# Designing a nanobody against the ATP synthase epsilon chain

The target is the ATP synthase epsilon chain from Hyphomicrobiales.

Target sequence: MADTMIFELVTPEKLLASAETDAVVIPAAEGEMTVMPDHAPTMTTVRPGMVKFKNHDGKEFQFLVFHGFADIQGNACTLLAETAVPIGEASDAIEHRIKALRKELDDASHREHKSAIEQMMNELTHLNETVFPG

Starting nanobody, numbered sequentially rather than by an antibody scheme: QVQLVESGGGLVQAGGSLRLSCAASGFDFDEAITAWFRRAPGKEREFVAAISRKGSSTFYTDSVKGRFTISRDHAKNTVSLQMNSLRPEDTAVYYCAAIARPSKNRKLYLYWGQGTRVTVSA

Co-folded model of the target and the binder:
């Protein structure tokens, strides 16, 4: 049977990655999920975290994604992410997002909206500390 | 040739409802993942909702869960967004998006509509 699958990472601006791979790790809503060839068809949400895969040559790639979903069918996985950046840019992207959320918090008037913003800021702070300790 | 045309935007008071619709043509709708995004004044475009090719799975950003419903009509090649309990924070231009892989050349194509404006007054 097939030993590889096609993984594609899409943002609103462009197709950011397209690779033949034997596995991709995605930050699914219920936890980190490894998708391999012949995975049962599924669709899952993703939350802020790292997408990891190796291309055909064995080179490793890591992308930070924020929100999105993954569509898994047969030997293909397509991840649509609101924002995605390579690992080398991830810390700056997280800091930029936290600054944007802080501005949003200052403008928010509803308790529920404020609480959601604060929760996301806490999640991103934790992610930044986990990925870039120090 | 490829077109996504949004409709249904307008002015509504907080607590009200609107239904957005997106008519698709010029590509294989049944192979497309379809989604709604929005862009509020002075902000970046953000994801709102998505629906699978078959219509069996849906995903929503946290701020709209329980208020917005995405759906597809395969016979009419449309994707819709029912927006209930609207808040001033939902004010934005809403965009229909489609992600499709034509079977012939297997490249993924990203398509956008022109947007429909939604204004929610306090």
């Amino acid at each position: 049977m097939a030993d590889t699958m096609i993984f594609e990472l899409v943002t609103p601006e462009k197709l950011l990655a397209s690779a033949e791979t034997d596995a991709v790790v995605i930050p699914a809503a219920e936890g980190e999920m490894t998708v391999m060839p012949d995975h049962a068809p599924t669709m899952t949400t993703v939350r802020p975290g790292m997408v990891k895969f190796k291309n055909h040559d064995g080179k490793e790639f890591q992308f930070l994604v924020f929100h999105g979903f993954a569509d898994i069918q047969g030997n293909a996985c397509t991840l649509l992410a609101e924002t995605a950046v390579p690992i080398g840019e991830a810390s700056d992207a997280i800091e930029h997002r936290i600054k944007a959320l802080r501005k949003e918090l200052d403008d928010a008037s509803h308790r529920e909206h404020k609480s959601a913003i604060e929760q996301m800021m806490n999640e991103l702070t934790h992610l930044n500390e986990t990925v870039f300790p120090g | 040739q490829v077109q996504l045309v949004e409709s249904g935007g307008g002015l509504v008071q907080a607590g009200g409802s609107l239904r957005l619709s997106c008519a698709a043509s010029g590509f294989d709708f049944d192979e497309a993942i379809t989604a709604w995004f929005r862009r509020a004044p002075g902000k970046e475009r953000e994801f709102v909702a998505a629906i699978s090719r078959k219509g069996s799975s849906t995903f929503y950003t946290d701020s709209v869960k329980g208020r917005f419903t995405i759906s597809r009509d395969h016979a009419k090649n449309t994707v819709s967004l029912q927006m209930n309990s609207l808040r001033p924070e939902d004010t934005a231009v809403y965009y229909c998006a489609a992600i499709a892989r034509p079977s012939k050349n297997r490249k993924l194509y990203l398509y956008w509509g022109q947007g429909t404006r939604v204004t929610v007054s306090a």

Every structure and binding outcome here is a prediction, with no measurement behind it.

1. The binder's F59, in CDR2, rests against the target's T45, so what happens when F59E trades its ring for a carboxylate? The variant ranks better than the starting design and becomes the running best. E59 lies along target M43, T44 and T45 and hydrogen bonds to both the backbone and the side chain of T45. Elsewhere, binder E46 no longer sits near the like charge of target E82, though binder W112 loses a hydrogen bond to the backbone of target P12. A long, flexible, polar side chain probably suits this threonine-bearing strand better than a ring does.

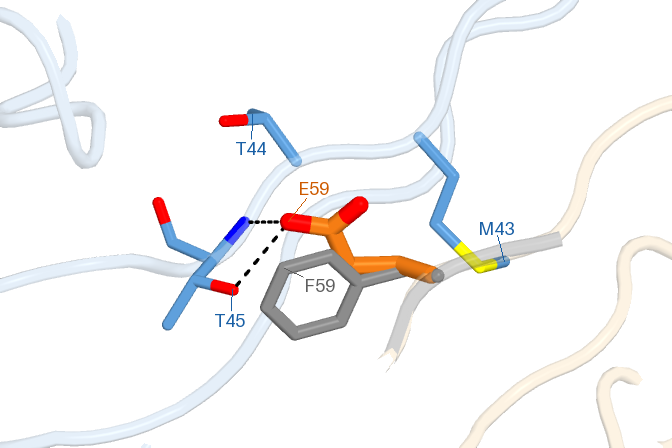
F59E beside target M43, T44 and T45, with the old side chain in gray, the new one in orange and the target's residues in blue. These views use one predicted model apiece and draw its polar contacts as dashes; some don't hold up in repeat predictions, and the text doesn't count them.

2. In CDR3, binder L108 touches target E8 and V10; how does the larger, aromatic side chain of L108Y fare there? It ranks far worse than the running best, and leucine stays. The variant cannot be placed reliably on the target, so there are no new contacts to read. One possibility is that tyrosine is too bulky for the space.

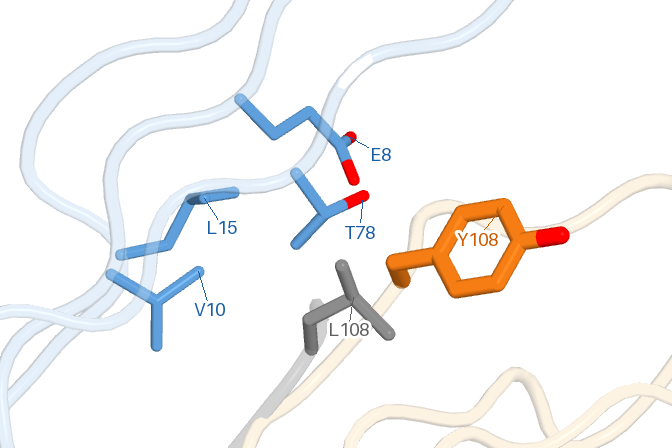
L108Y with target E8, V10, L15 and T78.

3. Binder S57, in CDR2, sits against target T42, so what does the longer reach of S57M do? The ranking is about the same, and the mutation is not kept. M57 touches target P41 as well as T42, while binder I99 picks up target T78 and binder L108 lets go of target V10. These small exchanges may simply balance out.

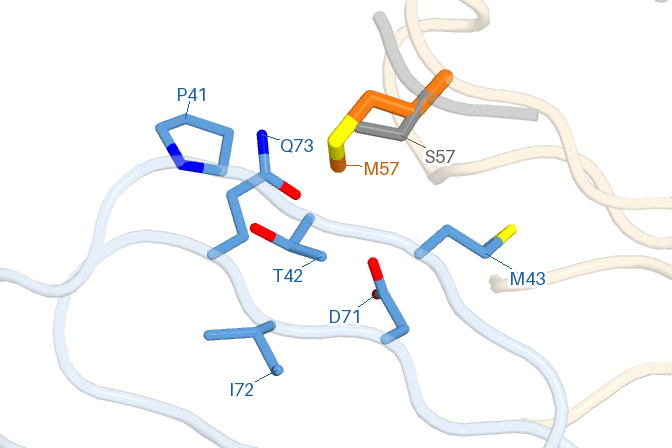
S57M with target P41, T42, M43, D71, I72 and Q73.

4. What if the same serine, still against target T42, takes a branched hydrophobic side chain through S57I? This variant comes out roughly level with the running best, so serine remains. I57 spreads over target P41, T42 and M43. Since neither methionine nor isoleucine profits from its wider contact, extra packing here seems to matter little.

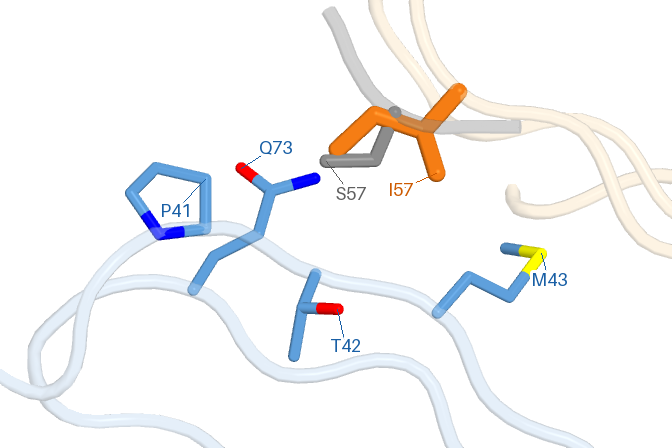
S57I with target P41, T42, M43 and Q73.

5. The binder's I33, in CDR1, lies against target F69, D71 and T78; what comes of placing a positive charge near that aspartate with I33K? By the model, the variant is far less likely to bind, and it is set aside. No dependable arrangement of the complex emerges. The likely lesson is that this spot needs isoleucine's branched, nonpolar shape beside F69, and a nearby acid is not enough to make lysine welcome.

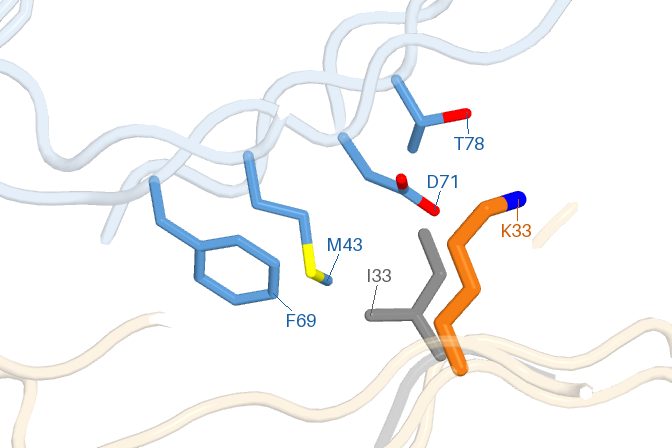
I33K with target M43, F69, D71 and T78.

6. Binder A50, in CDR2, meets target M43 and F69, so how does that hydrophobic patch take the added bulk of A50I? The mutation is computed to be unfavorable, and alanine is retained. I50 touches F69 but not M43, and the binder shifts on the target. Binder I33 and A35 come away from F69, and binder E44 loses a salt bridge to target R97, although some other contacts form. Alanine probably lets the surfaces sit close, where isoleucine acts as a wedge.

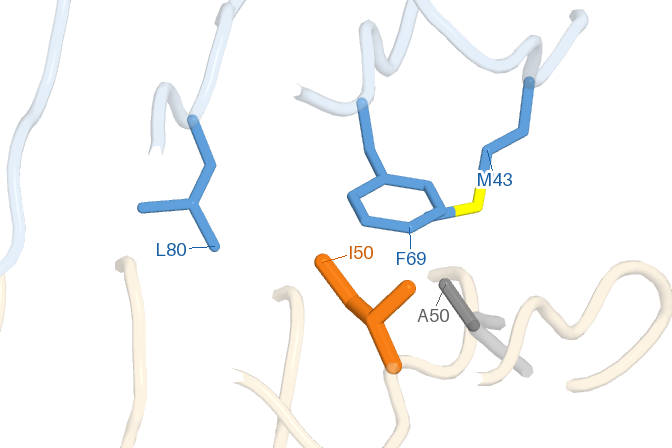
A50I with target M43, F69 and L80.

7. Binder E59 runs along target M43, T44 and T45 and hydrogen bonds to T45; what follows when E59D keeps the charge on a chain one carbon shorter? The variant ranks worse, so glutamate stays. D59 still touches T45, but the hydrogen bonds and the contacts with M43 and T44 are gone. This suggests that negative charge alone is insufficient and that the side chain must also reach the strand.

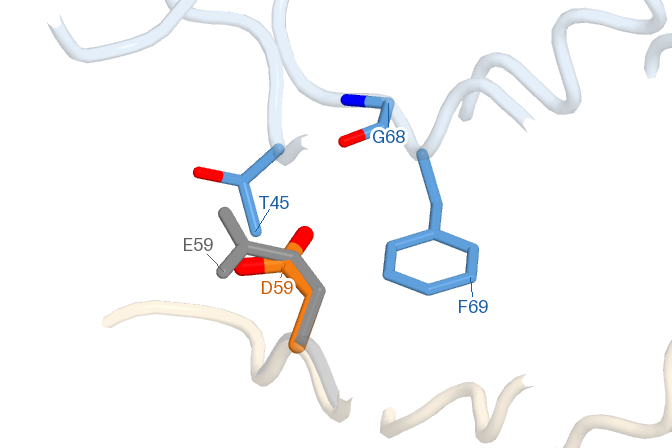
E59D with target T45, G68 and F69.

8. The binder's I51, in CDR2, only grazes target M43, so what is the effect of a much larger residue, I51W? This mutation is computed to be favorable and joins F59E in the running best. W51 itself still hardly meets M43, and the changes appear at other positions. The backbone of binder F47 now hydrogen bonds to target E82, and that of binder R53 to target D71. R53 also reaches target Q73, while binder S57 and L108 lose target T42 and V10, respectively. The tryptophan's own contacts do not explain the gain; it may work indirectly, by adjusting how CDR2 sits.

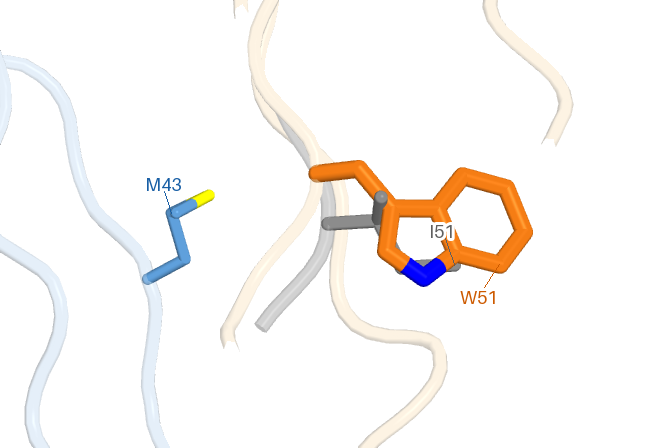
I51W with target M43.

9. With binder I33 against target F69, D71 and T78, how does I33M, still hydrophobic but unbranched, compare? It ranks worse than the running best and is dropped. M33 touches the same target residues, but binder R53 loses target Q73 and binder E59 loses its hydrogen bond to the backbone of target T45. Shape seems to count here along with hydrophobicity, perhaps because the stiffer isoleucine holds the surrounding contacts in register.

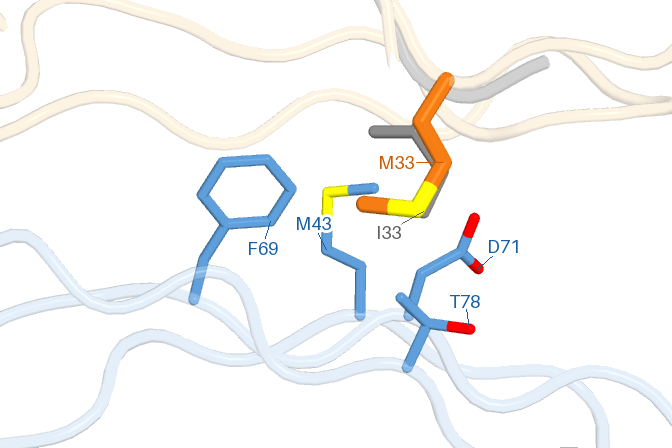
I33M with target M43, F69, D71 and T78.

10. Binder L108 now contacts target E8 and T78, so what does trimming it with L108V bring? The ranking hardly moves, and the running best keeps leucine. V108 holds on to E8 and gives up T78. Taken with the tyrosine variant, this suggests that the position tolerates a smaller side chain much more readily than a large ring.

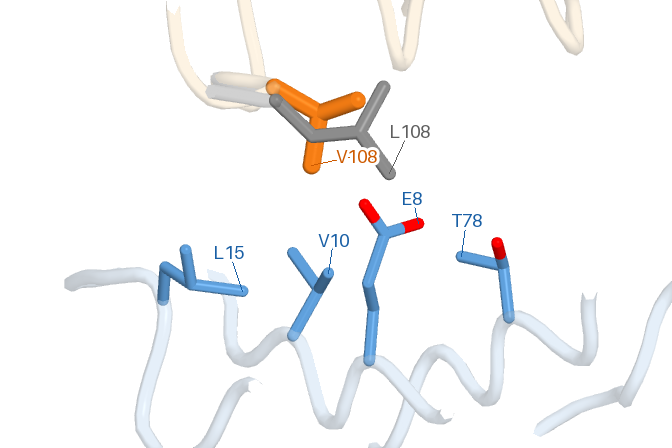
L108V with target E8, V10, L15 and T78.

11. What happens if binder I33, the neighbor of target F69, D71 and T78, becomes a compact, rigid ring through I33P? The mutation is computed to be strongly unfavorable, and isoleucine stays. P33 keeps F69 and D71 but misses T78, and binder E59 again loses its bond to the backbone of target T45. Proline has less reach and constrains the backbone, so it may both underfill the site and distort CDR1.

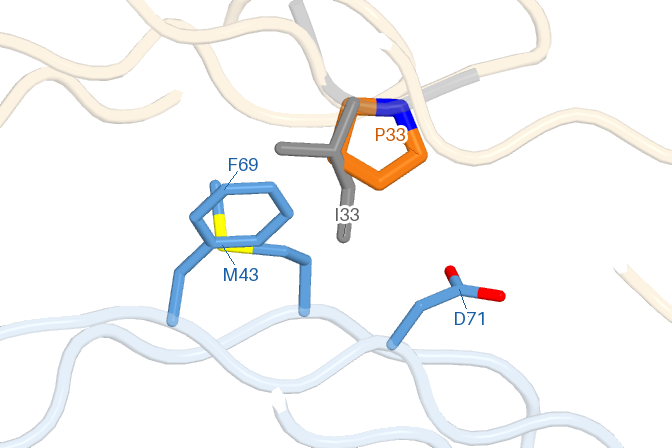
I33P with target M43, F69 and D71.

12. Binder S52, in CDR2, lies against target M43; how does the polar ring of S52H do in its place? The variant ranks far worse and is not carried forward. The model finds no trustworthy way to seat it on the target, so contacts offer no explanation. A reasonable guess is that serine occupies a gap too narrow for histidine.

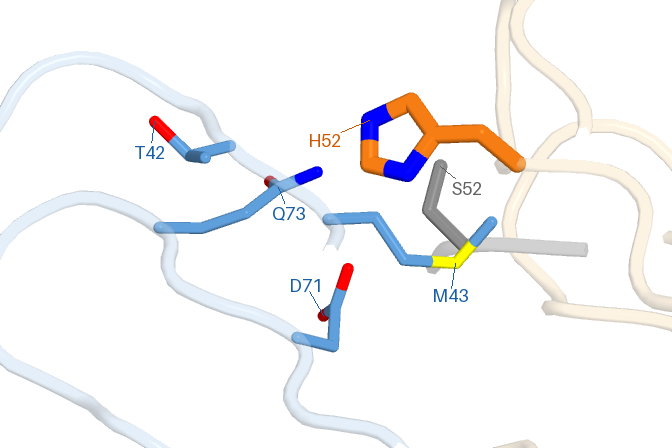
S52H with target T42, M43, D71 and Q73.

13. Binder S52's partner, target M43, is nonpolar, so what about offering it a nonpolar ring with S52F? By the model, binding is much less likely, and serine is kept. Once more the complex has no reliable predicted arrangement. A polar ring and a nonpolar one fare alike, which points to size as the probable obstacle.

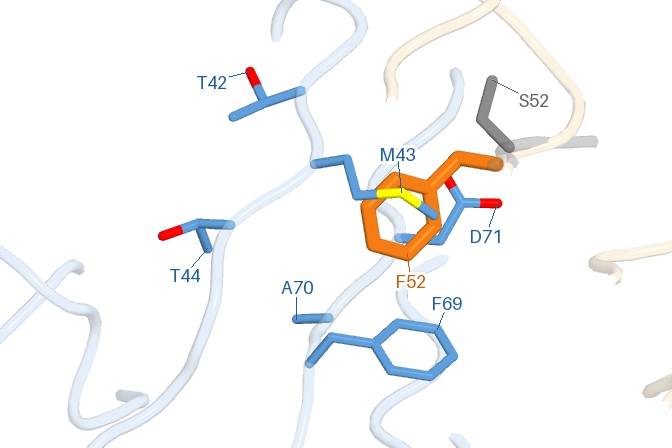
S52F with target T42, M43, T44, F69, A70 and D71.

14. The binder's R53, in CDR2, forms a salt bridge and hydrogen bonds with target D71, touches target Q73 and hydrogen bonds to target T78; what does R53K change? The variant ranks about the same, and arginine remains in the running best. Of those contacts, K53 keeps only the hydrogen bond from its own backbone to D71. The contacts do not account for so steady a result, though it hints that arginine's side-chain interactions contribute less than they appear to.

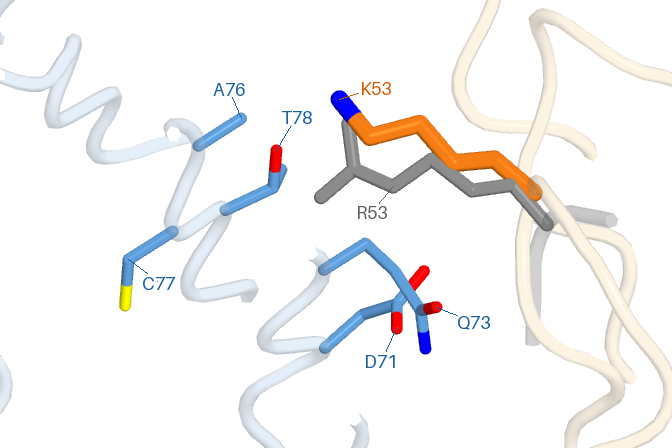
R53K with target D71, Q73, A76, C77 and T78.

15. Binder E59 lies along target M43, T44 and T45 and bonds to the backbone of T45, so how does E59Y, a ring with a polar tip, compare? It ranks worse, leaving glutamate in place. Y59 makes the same contacts and adds a hydrogen bond to the side chain of T45, while binder R53 loses target Q73. Contacts alone do not explain the drop. With phenylalanine and aspartate also behind glutamate, the position may favor reach, flexibility and charge in combination.

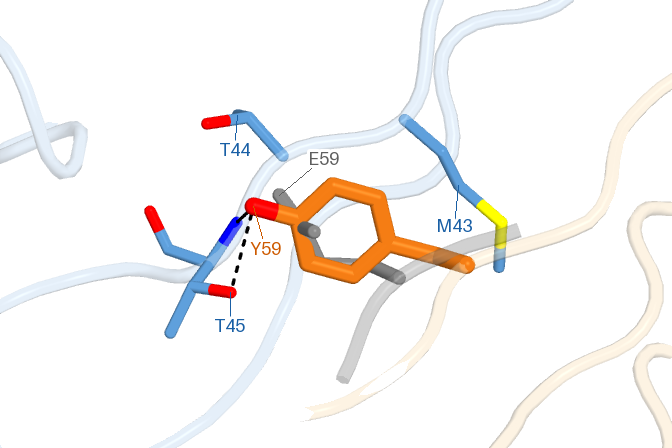
E59Y with target M43, T44 and T45.

16. In CDR3, binder L110 rests on target V10 and P12; what results from shortening it with L110V? The variant is more likely to bind, by the model, and becomes the running best. V110 keeps V10 and releases P12. Binder R45 gains a salt bridge to target E82 as binder F47 loses its backbone hydrogen bond to that residue, and binder I99 now reaches target V10. The smaller side chain may let its neighbors settle more closely against the target.

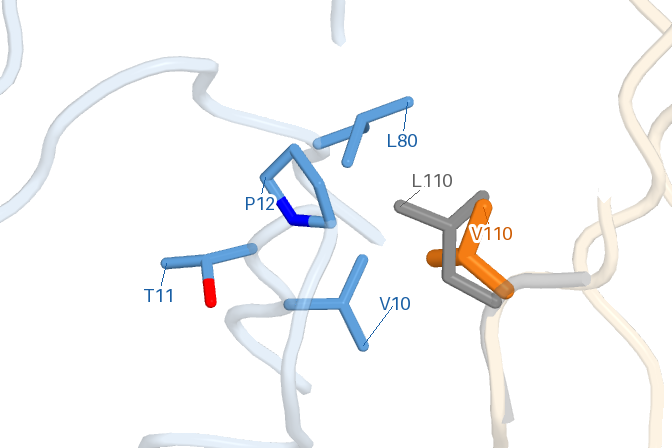
L110V with target V10, T11, P12 and L80.

The best design overall carries F59E, I51W and L110V. It ranks far better than the starting nanobody, although its interface is predicted with only moderate confidence.

Final sequence: QVQLVESGGGLVQAGGSLRLSCAASGFDFDEAITAWFRRAPGKEREFVAAWSRKGSSTEYTDSVKGRFTISRDHAKNTVSLQMNSLRPEDTAVYYCAAIARPSKNRKLYVYWGQGTRVTVSA

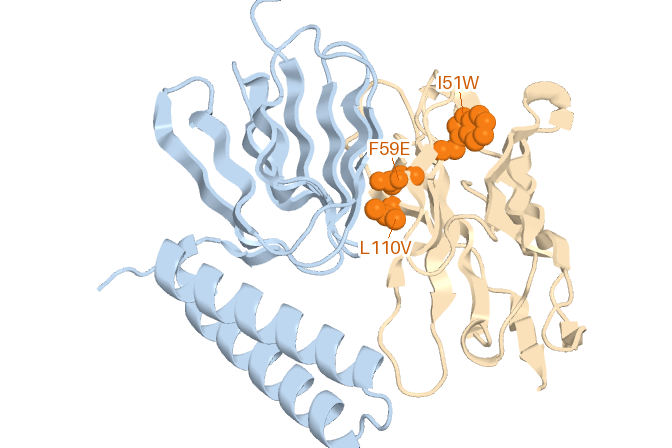
The whole final complex, with the target in pale blue, the binder in pale orange and the side chains that differ from the start as orange spheres.

Against this target, the predictions favor a binder that covers the hydrophobic surface around target M43, F69 and L80 with closely fitting side chains. On the binder, that means a branched, nonpolar isoleucine at position 33 and small residues at 50 and 52. Binder A35, F37, F47 and I99 also lie on this surface, though no variant tests them. Along target M43 to T45, glutamate is the preferred residue of those tried at binder position 59. Valine is favored over leucine at binder position 110, beside target V10, and tryptophan over isoleucine at 51, apparently for an indirect reason.

Around this core, binder R45, R53 and R101 form modelled salt bridges with target E82, D71 and E8, respectively, although lysine at 53 does about as well without one. Binder position 57 accepts larger hydrophobic residues with no predicted gain, and 108 accepts valine. The changes the predictions disfavor in the binder are rings at 52 or 108, added bulk at 50, a shorter or aromatic side chain at 59, and lysine, methionine or proline in place of I33.